The starting design is a 65-residue minibinder of three helices, modelled against a YqaJ viral recombinase domain-containing protein from unclassified Candidatus Gastranaerophilales.

Target sequence: MIIHNEIKQGSKEWYDIKKLKFTASHASTILARGRGVQTLIKQMLAEYYSSGNYEEYSDKYKNSNMQRGNDYEAKARAVYELETGNKVQQVGFIETDEFEGCSPDGLVNEEGLLEIKNPNDNRFLQLILDEKIDKEYLDQMQMQIYVSKRAWCDFFAFNPNFTPCYYIKRIHADLGTQVALAQALQEAKEKLKSQKDILDKKLIAERSKNE

Starting binder sequence: MLKEILDKIARIFERSQDNEFGSPEDREELQRLADELARNRDDYKGLKRKIAEEVYSIVKAFLAR

Backbone model:
């Protein structure tokens, strides 16, 4: 496991290191299996070999109404540390192998992760009323737990327009989801590797042209 | 078969969703299924072996709670 503390999320370096890696934003697609995974693999390979400009396949996360702003993330992290007494280590990216990684909002102590959301007023109020976390966020956190080999992830929704200004729930490893990820992710990685091995004999990757 | 073991594990997890540690009966069955994965490890090849090893680690970590 390699932890990249110095890489800023959203930077060119961050996009470069994520190439050919399944990450948490892919979790729901991986768990659903089938054509979605095949399309994802093709897009990942195209991004790796092409000199063209490609966006990340799975960037639903950037378009969510529960967006993270840089200013709100730092405030949210400070409030989390004060309210829980936990220490958060910021990370840019965690690599576990050539085709797998994740970008949690933080490492918490020895066993945990942090995932920060900044919902708008209506979404924050709804979360307080029903205490239900969207399945896509649950899948993302389960994949971060799987990849990092940690035990739990604290879901931390922060909205400074309310008092109290946060909702927190600890999400533990879900055995069924972890077993499903072990199957689906290993199958997806094997397919990606097989196709990459074929393409390496036929193409020169854009990254490797200057090395 | 690896699929049968994985299906049994999934069913145990479905019925124990509301219990963080699982029932004593479910924990005993999970231990038996983990032992079966370990006994059959050398029979699994390639992708099946990778999956079996990952699932074994997941079950063992759960039972250690």

All structures and effects on binding described here come from calculation, not from experiment.

The binder's third helix lies along a helix of the target. Binder L47 rests against target Q186 and E187, I51 against Q183 and Q186, V55 against V179, and I58 against Y146, Q178 and V179. On the same binder helix, K50 forms a salt bridge with target E190, while E54 pairs with target K149, hydrogen bonds to Y146 and lies against Q186. From the first helix, binder L6 meets target Q183, and F13 covers target D174, L175 and G176. The second helix adds L30, which also meets target L175.

Each variant is made from the best design so far, called the parent sequence, and is compared with it. All changes are in the binder, and every residue numbered above 65 belongs to the target.

The first variant changes Q to R at position 17 and is predicted to bind about as well as the parent sequence. Q17 sits in a loop and has no lasting contact with the target. The longer arginine only grazes target D174, so the opposite charges apparently do not meet closely enough to matter. Contacts from F13 to G176 and from E54 to Q186 also drop away. The change is not kept.

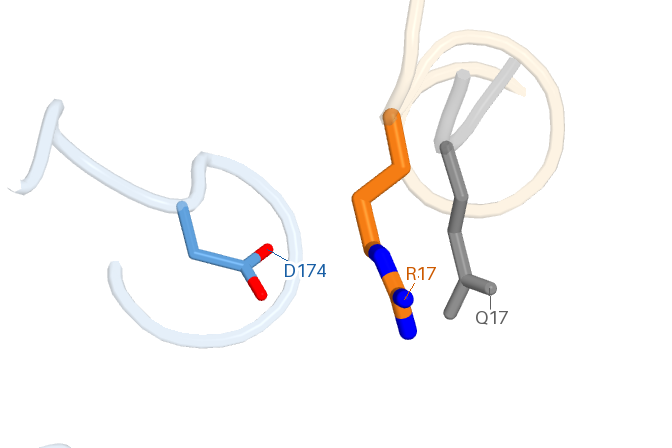
Q to R at position 17 near target D174, with the old side chain in gray, the new one in orange and target residues in blue. Each close-up shows one of several predicted models, with close polar atoms joined by dashes; a bond that most other predictions lack is treated as absent in the text.

Changing E to F at position 54 makes the modelled interaction much weaker. The glutamate, on the third helix, offers a negative charge to target K149 and a hydrogen bond acceptor to Y146. Phenylalanine offers neither and is bulkier, which probably explains the loss. The variant cannot be placed reliably on the target, so its own contacts are unknown. E54 stays.

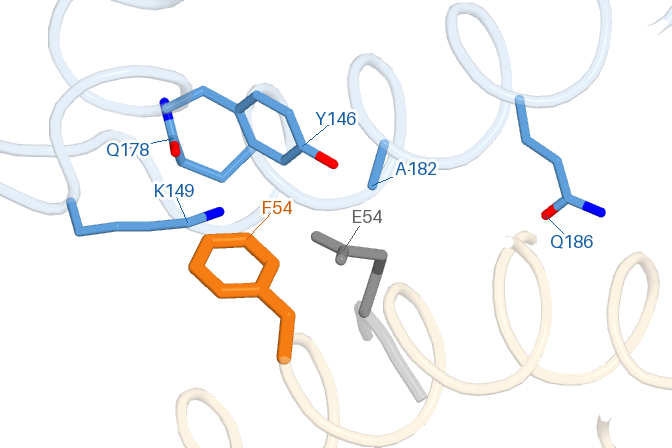
E to F at position 54, with target Y146, K149, Q178, A182 and Q186.

With L to R at position 30, in the second helix, the design is a poorer predicted binder. Leucine makes a hydrophobic contact with target L175, whereas arginine finds no stable partner. Binder F62 picks up target A173, and E54 loses touch with Q186. A charged side chain seems a poor replacement beside a nonpolar target residue, and the leucine is retained.

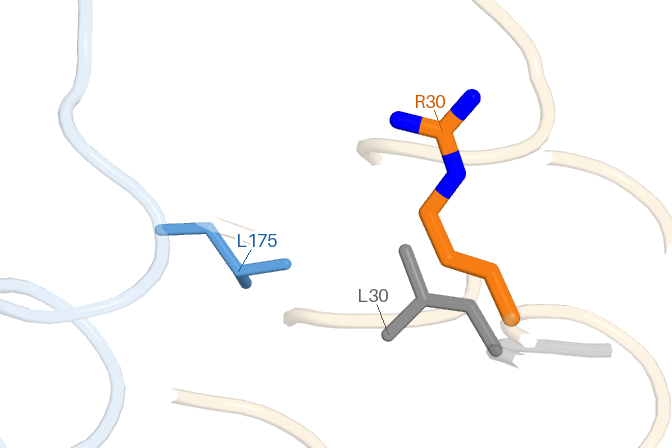
L to R at position 30, beside target L175.

I to F at position 51 is strongly disfavored by the calculation. The isoleucine lies against target Q183 and Q186, where the third helix runs along the target's helix. A large aromatic ring may not fit between the two, although this variant yields no dependable model of the complex in which to check that idea. The parent sequence stands.

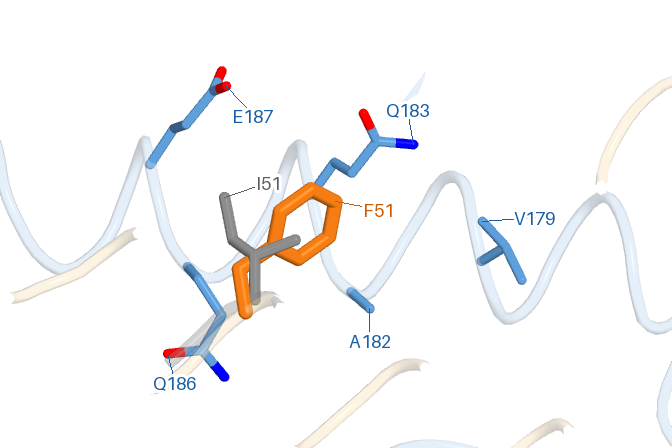
I to F at position 51, overlaid on the pose of the parent sequence, with target V179, A182, Q183, Q186 and E187.

Further along that helix, the variant with I to M at position 58 is predicted to bind worse. Isoleucine sets a compact, branched side chain against target Y146, Q178 and V179. Methionine is also hydrophobic but is longer and more flexible, so shape may matter here. How the variant docks is uncertain, which leaves this explanation tentative. I58 remains.

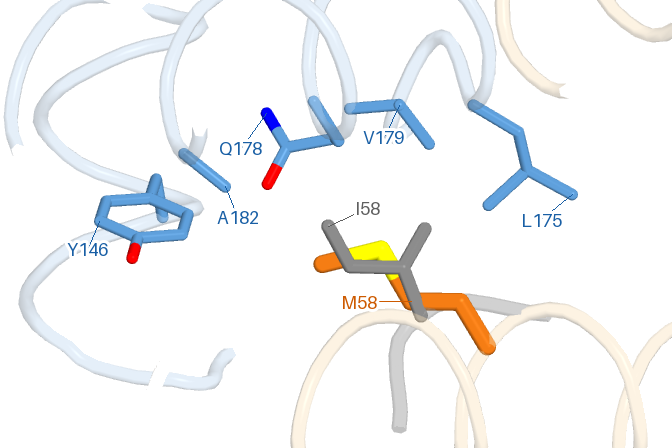
I to M at position 58, among target Y146, L175, Q178, V179 and A182.

Next door, V to W at position 59 weakens the modelled interaction. Valine only brushes target L175, while tryptophan makes fuller contact with it, so the contacts do not explain the result. The large ring may carry a cost in fit, and extra contact alone is no assurance of a better prediction. The change is dropped.

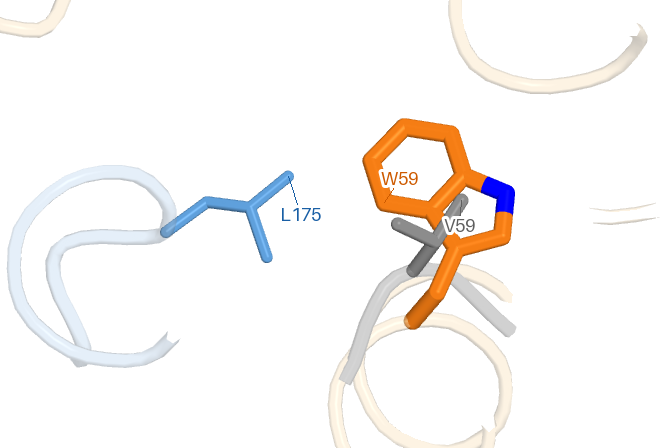
V to W at position 59, beside target L175.

The change of E to T at position 20 is predicted to be advantageous. This loop glutamate makes only glancing contact with target H172, and threonine has no persistent contact at all. Elsewhere, binder I9 comes to rest on target V179. The benefit seems indirect, perhaps arising from a different loop conformation or from less negative charge in the neighborhood of target D174. T20 becomes part of the parent sequence.

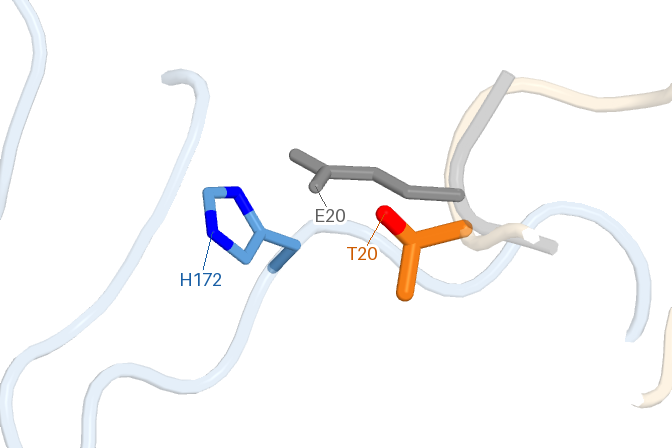
E to T at position 20, near target H172.

On that background, F to W at position 13 makes the modelled interaction stronger. In the parent sequence, this first-helix phenylalanine lies on target D174 and G176. Tryptophan spans D174, L175 and G176 and adds a hydrogen bond to D174. Its indole ring offers a broader surface and an NH donor that phenylalanine lacks, a combination that plausibly suits a patch with an acidic residue beside a hydrophobic one. W13 is carried forward with T20.

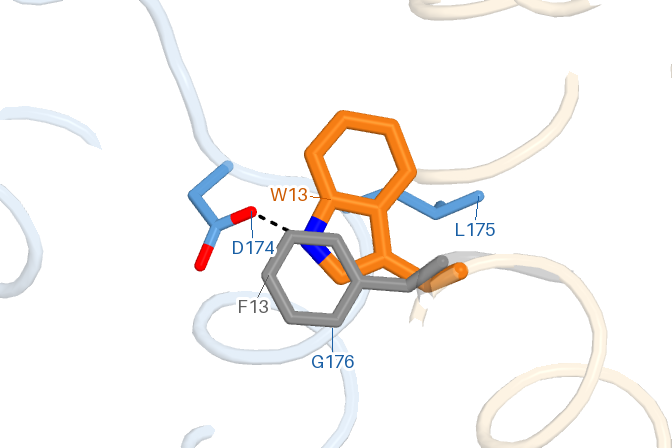
F to W at position 13, with target D174, L175 and G176.

One helical turn away, I to L at position 9 gives a poorer predicted binder. In the current parent sequence the isoleucine touches target L175, while leucine meets V179 instead. The two side chains have the same size but branch at different points, and the resulting shift away from L175 may be what costs the variant. I9 is kept.

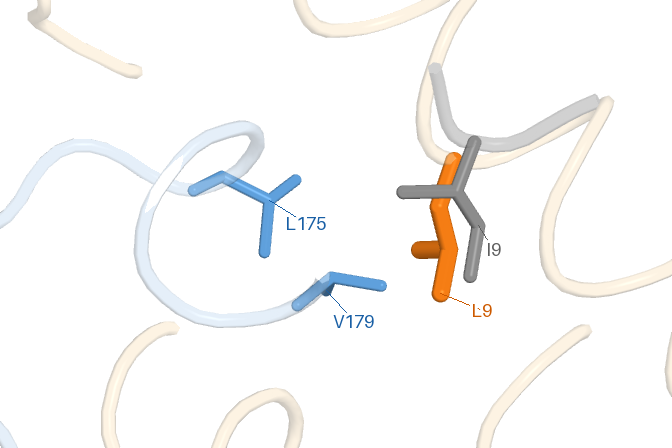
I to L at position 9, with target L175 and V179.

E to M at position 54 is predicted to be damaging. Methionine still lies against target Y146, but the hydrogen bond to that tyrosine, the salt bridge with K149 and the contact with Q186 are gone. Together with the phenylalanine variant, this suggests that the position depends on the polar interactions of the carboxylate, which hydrophobic contact does not replace. The glutamate stays.

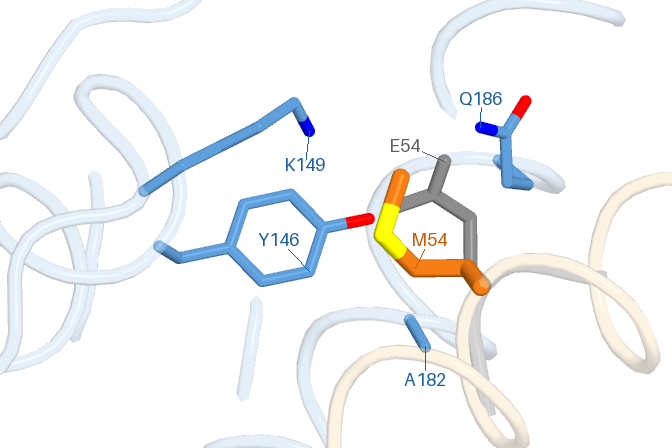
E to M at position 54, with target Y146, K149, A182 and Q186.

The variant carrying I to A at position 51 is predicted to bind far worse. Alanine keeps the contact with target Q186 but no longer reaches Q183. Its surroundings also shift: binder L47 moves from Q186 and E187 to K189 and E190, K50 loses its salt bridge with E190, and L6 gains V179. Since both a larger and a smaller side chain fare badly, isoleucine may provide the spacing that seats this end of the helix. It is retained.

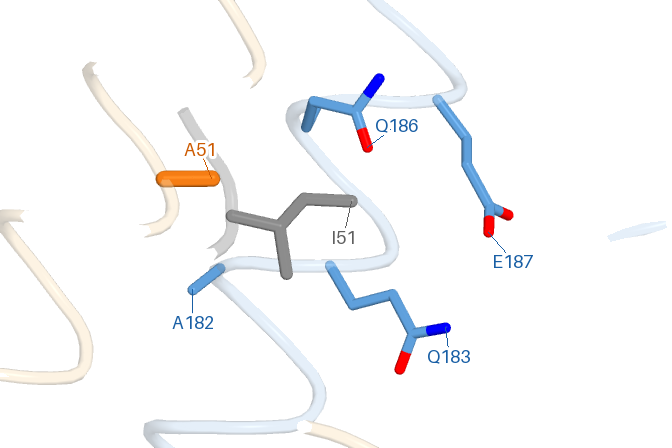
I to A at position 51, with target A182, Q183, Q186 and E187.

Changing L to I at position 30 produces a better predicted binder. Both residues contact target L175, so the visible differences lie elsewhere. In the binder's loop, N19 now hydrogen bonds to the backbone of target A173, and F21 settles against L175. L47 also gains E190, while I58 gives up V179. Unlike arginine, isoleucine preserves the hydrophobic contact, and its shape may let the loop approach the target more closely. I30 joins T20 and W13 in the parent sequence.

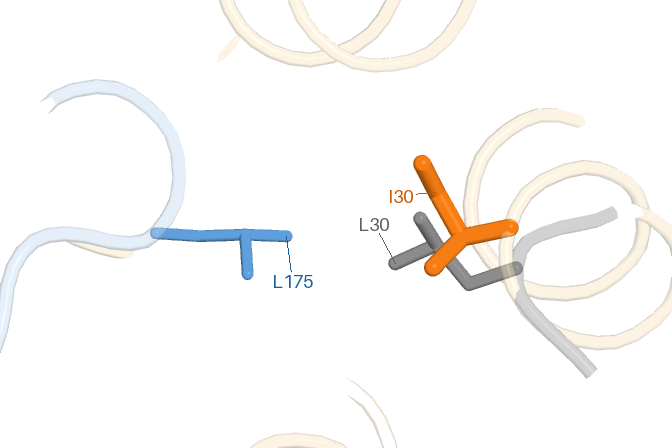
L to I at position 30, beside target L175.

With W to G at position 13, the modelled interaction gets weaker. Glycine has no side chain, so it only skims target D174, L175 and G176, and the hydrogen bond to D174 disappears. The loop contacts of N19 and F21 are lost too, as is that of L47 with E190, although E54 regains Q186. The tryptophan probably both covers its own patch and supports the nearby loop, and glycine may also loosen the helix. W13 remains.

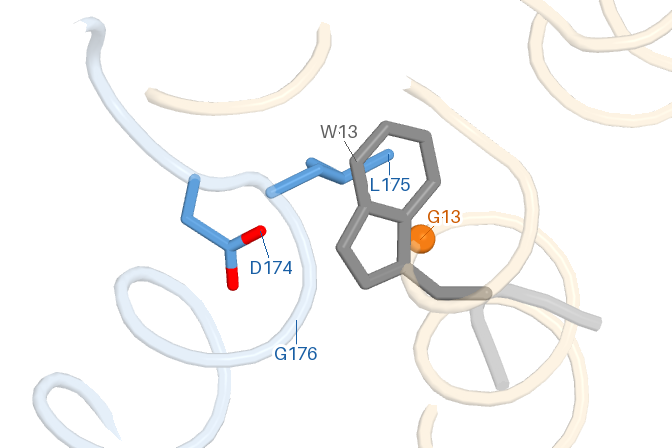
W to G at position 13, with target D174, L175 and G176.

The calculation heavily disfavors I to L at position 58. Leucine touches target Y146 and Q178 just as isoleucine does, while E54 gains Q186 and L47 loses E190. These modest differences do not account for so large an effect. Alongside the methionine result, it suggests that the site is sensitive to the exact shape of the side chain. The change is not adopted.

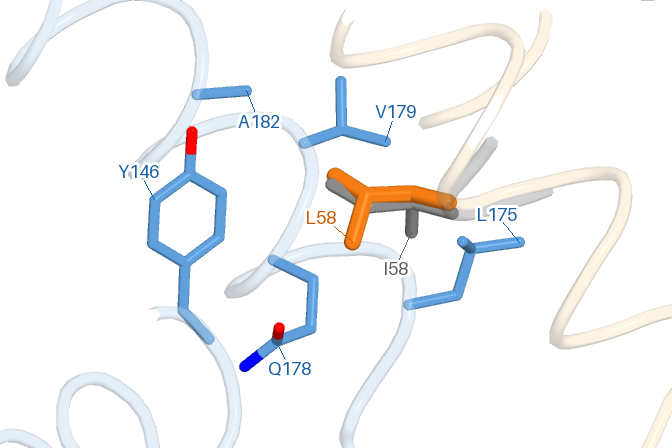
I to L at position 58, among target Y146, L175, Q178, V179 and A182.

I to A at position 51, now made in the parent sequence that contains I30, is again predicted to be damaging, though less severely. As before, alanine holds on to target Q186 and loses Q183. Binder L47 leaves Q186 and gains K189, K48 meets Q186, and L6 reaches V179. Farther off, W13 no longer lies against D174, nor F21 against L175, which suggests that shortening this side chain alters how the whole binder sits. I51 stays.

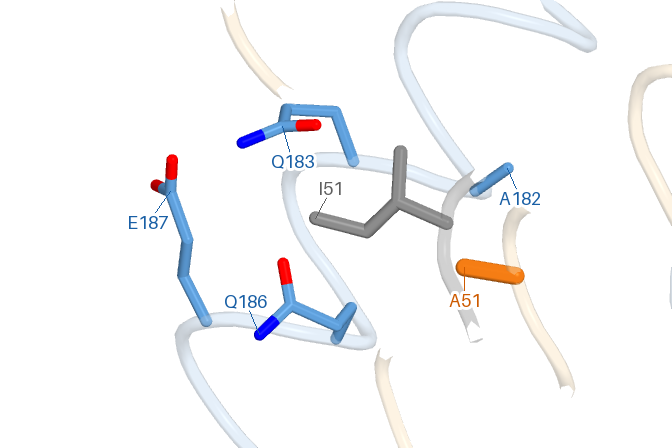
I to A at position 51 in the I30 background, with target A182, Q183, Q186 and E187.

The best design overall combines E to T at position 20, F to W at position 13 and L to I at position 30. It is predicted to bind far better than the starting design, and its interface is modelled with confidence.

Final binder sequence: MLKEILDKIARIWERSQDNTFGSPEDREEIQRLADELARNRDDYKGLKRKIAEEVYSIVKAFLAR

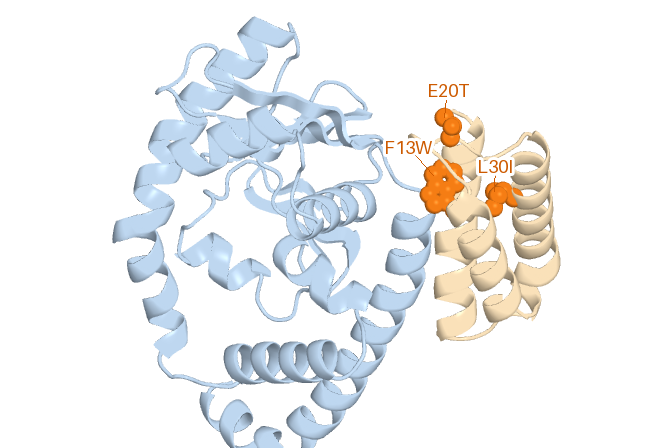
The whole final complex, with the target in pale blue, the binder in pale orange and the side chains that differ from the start as orange spheres.

For this target, the predictions favor a binder whose third helix carries isoleucine at position 51 against Q183 and Q186, glutamate at 54 to engage Y146 and K149, and isoleucine at 58 against Y146 and Q178. L6, L47 and V55 add contacts along the target helix, though no variant tests them. Around target D174 and L175, the predictions favor tryptophan at 13, with its broad ring and hydrogen bond donor, and isoleucine at 30. In the final model, binder F21 and F62 also gather around L175, and N19 bonds to the backbone of A173. Threonine is preferred over glutamate at loop position 20, apparently for indirect reasons.

The calculations argue against replacing E54 with a hydrophobic residue, placing arginine at 30, removing the side chain at 13, adding tryptophan's bulk at 59, or making position 51 much larger or smaller. Even leucine in place of isoleucine is disfavored at 9 and 58, so at these hydrophobic positions the predictions favor a particular branched shape as well as a nonpolar side chain.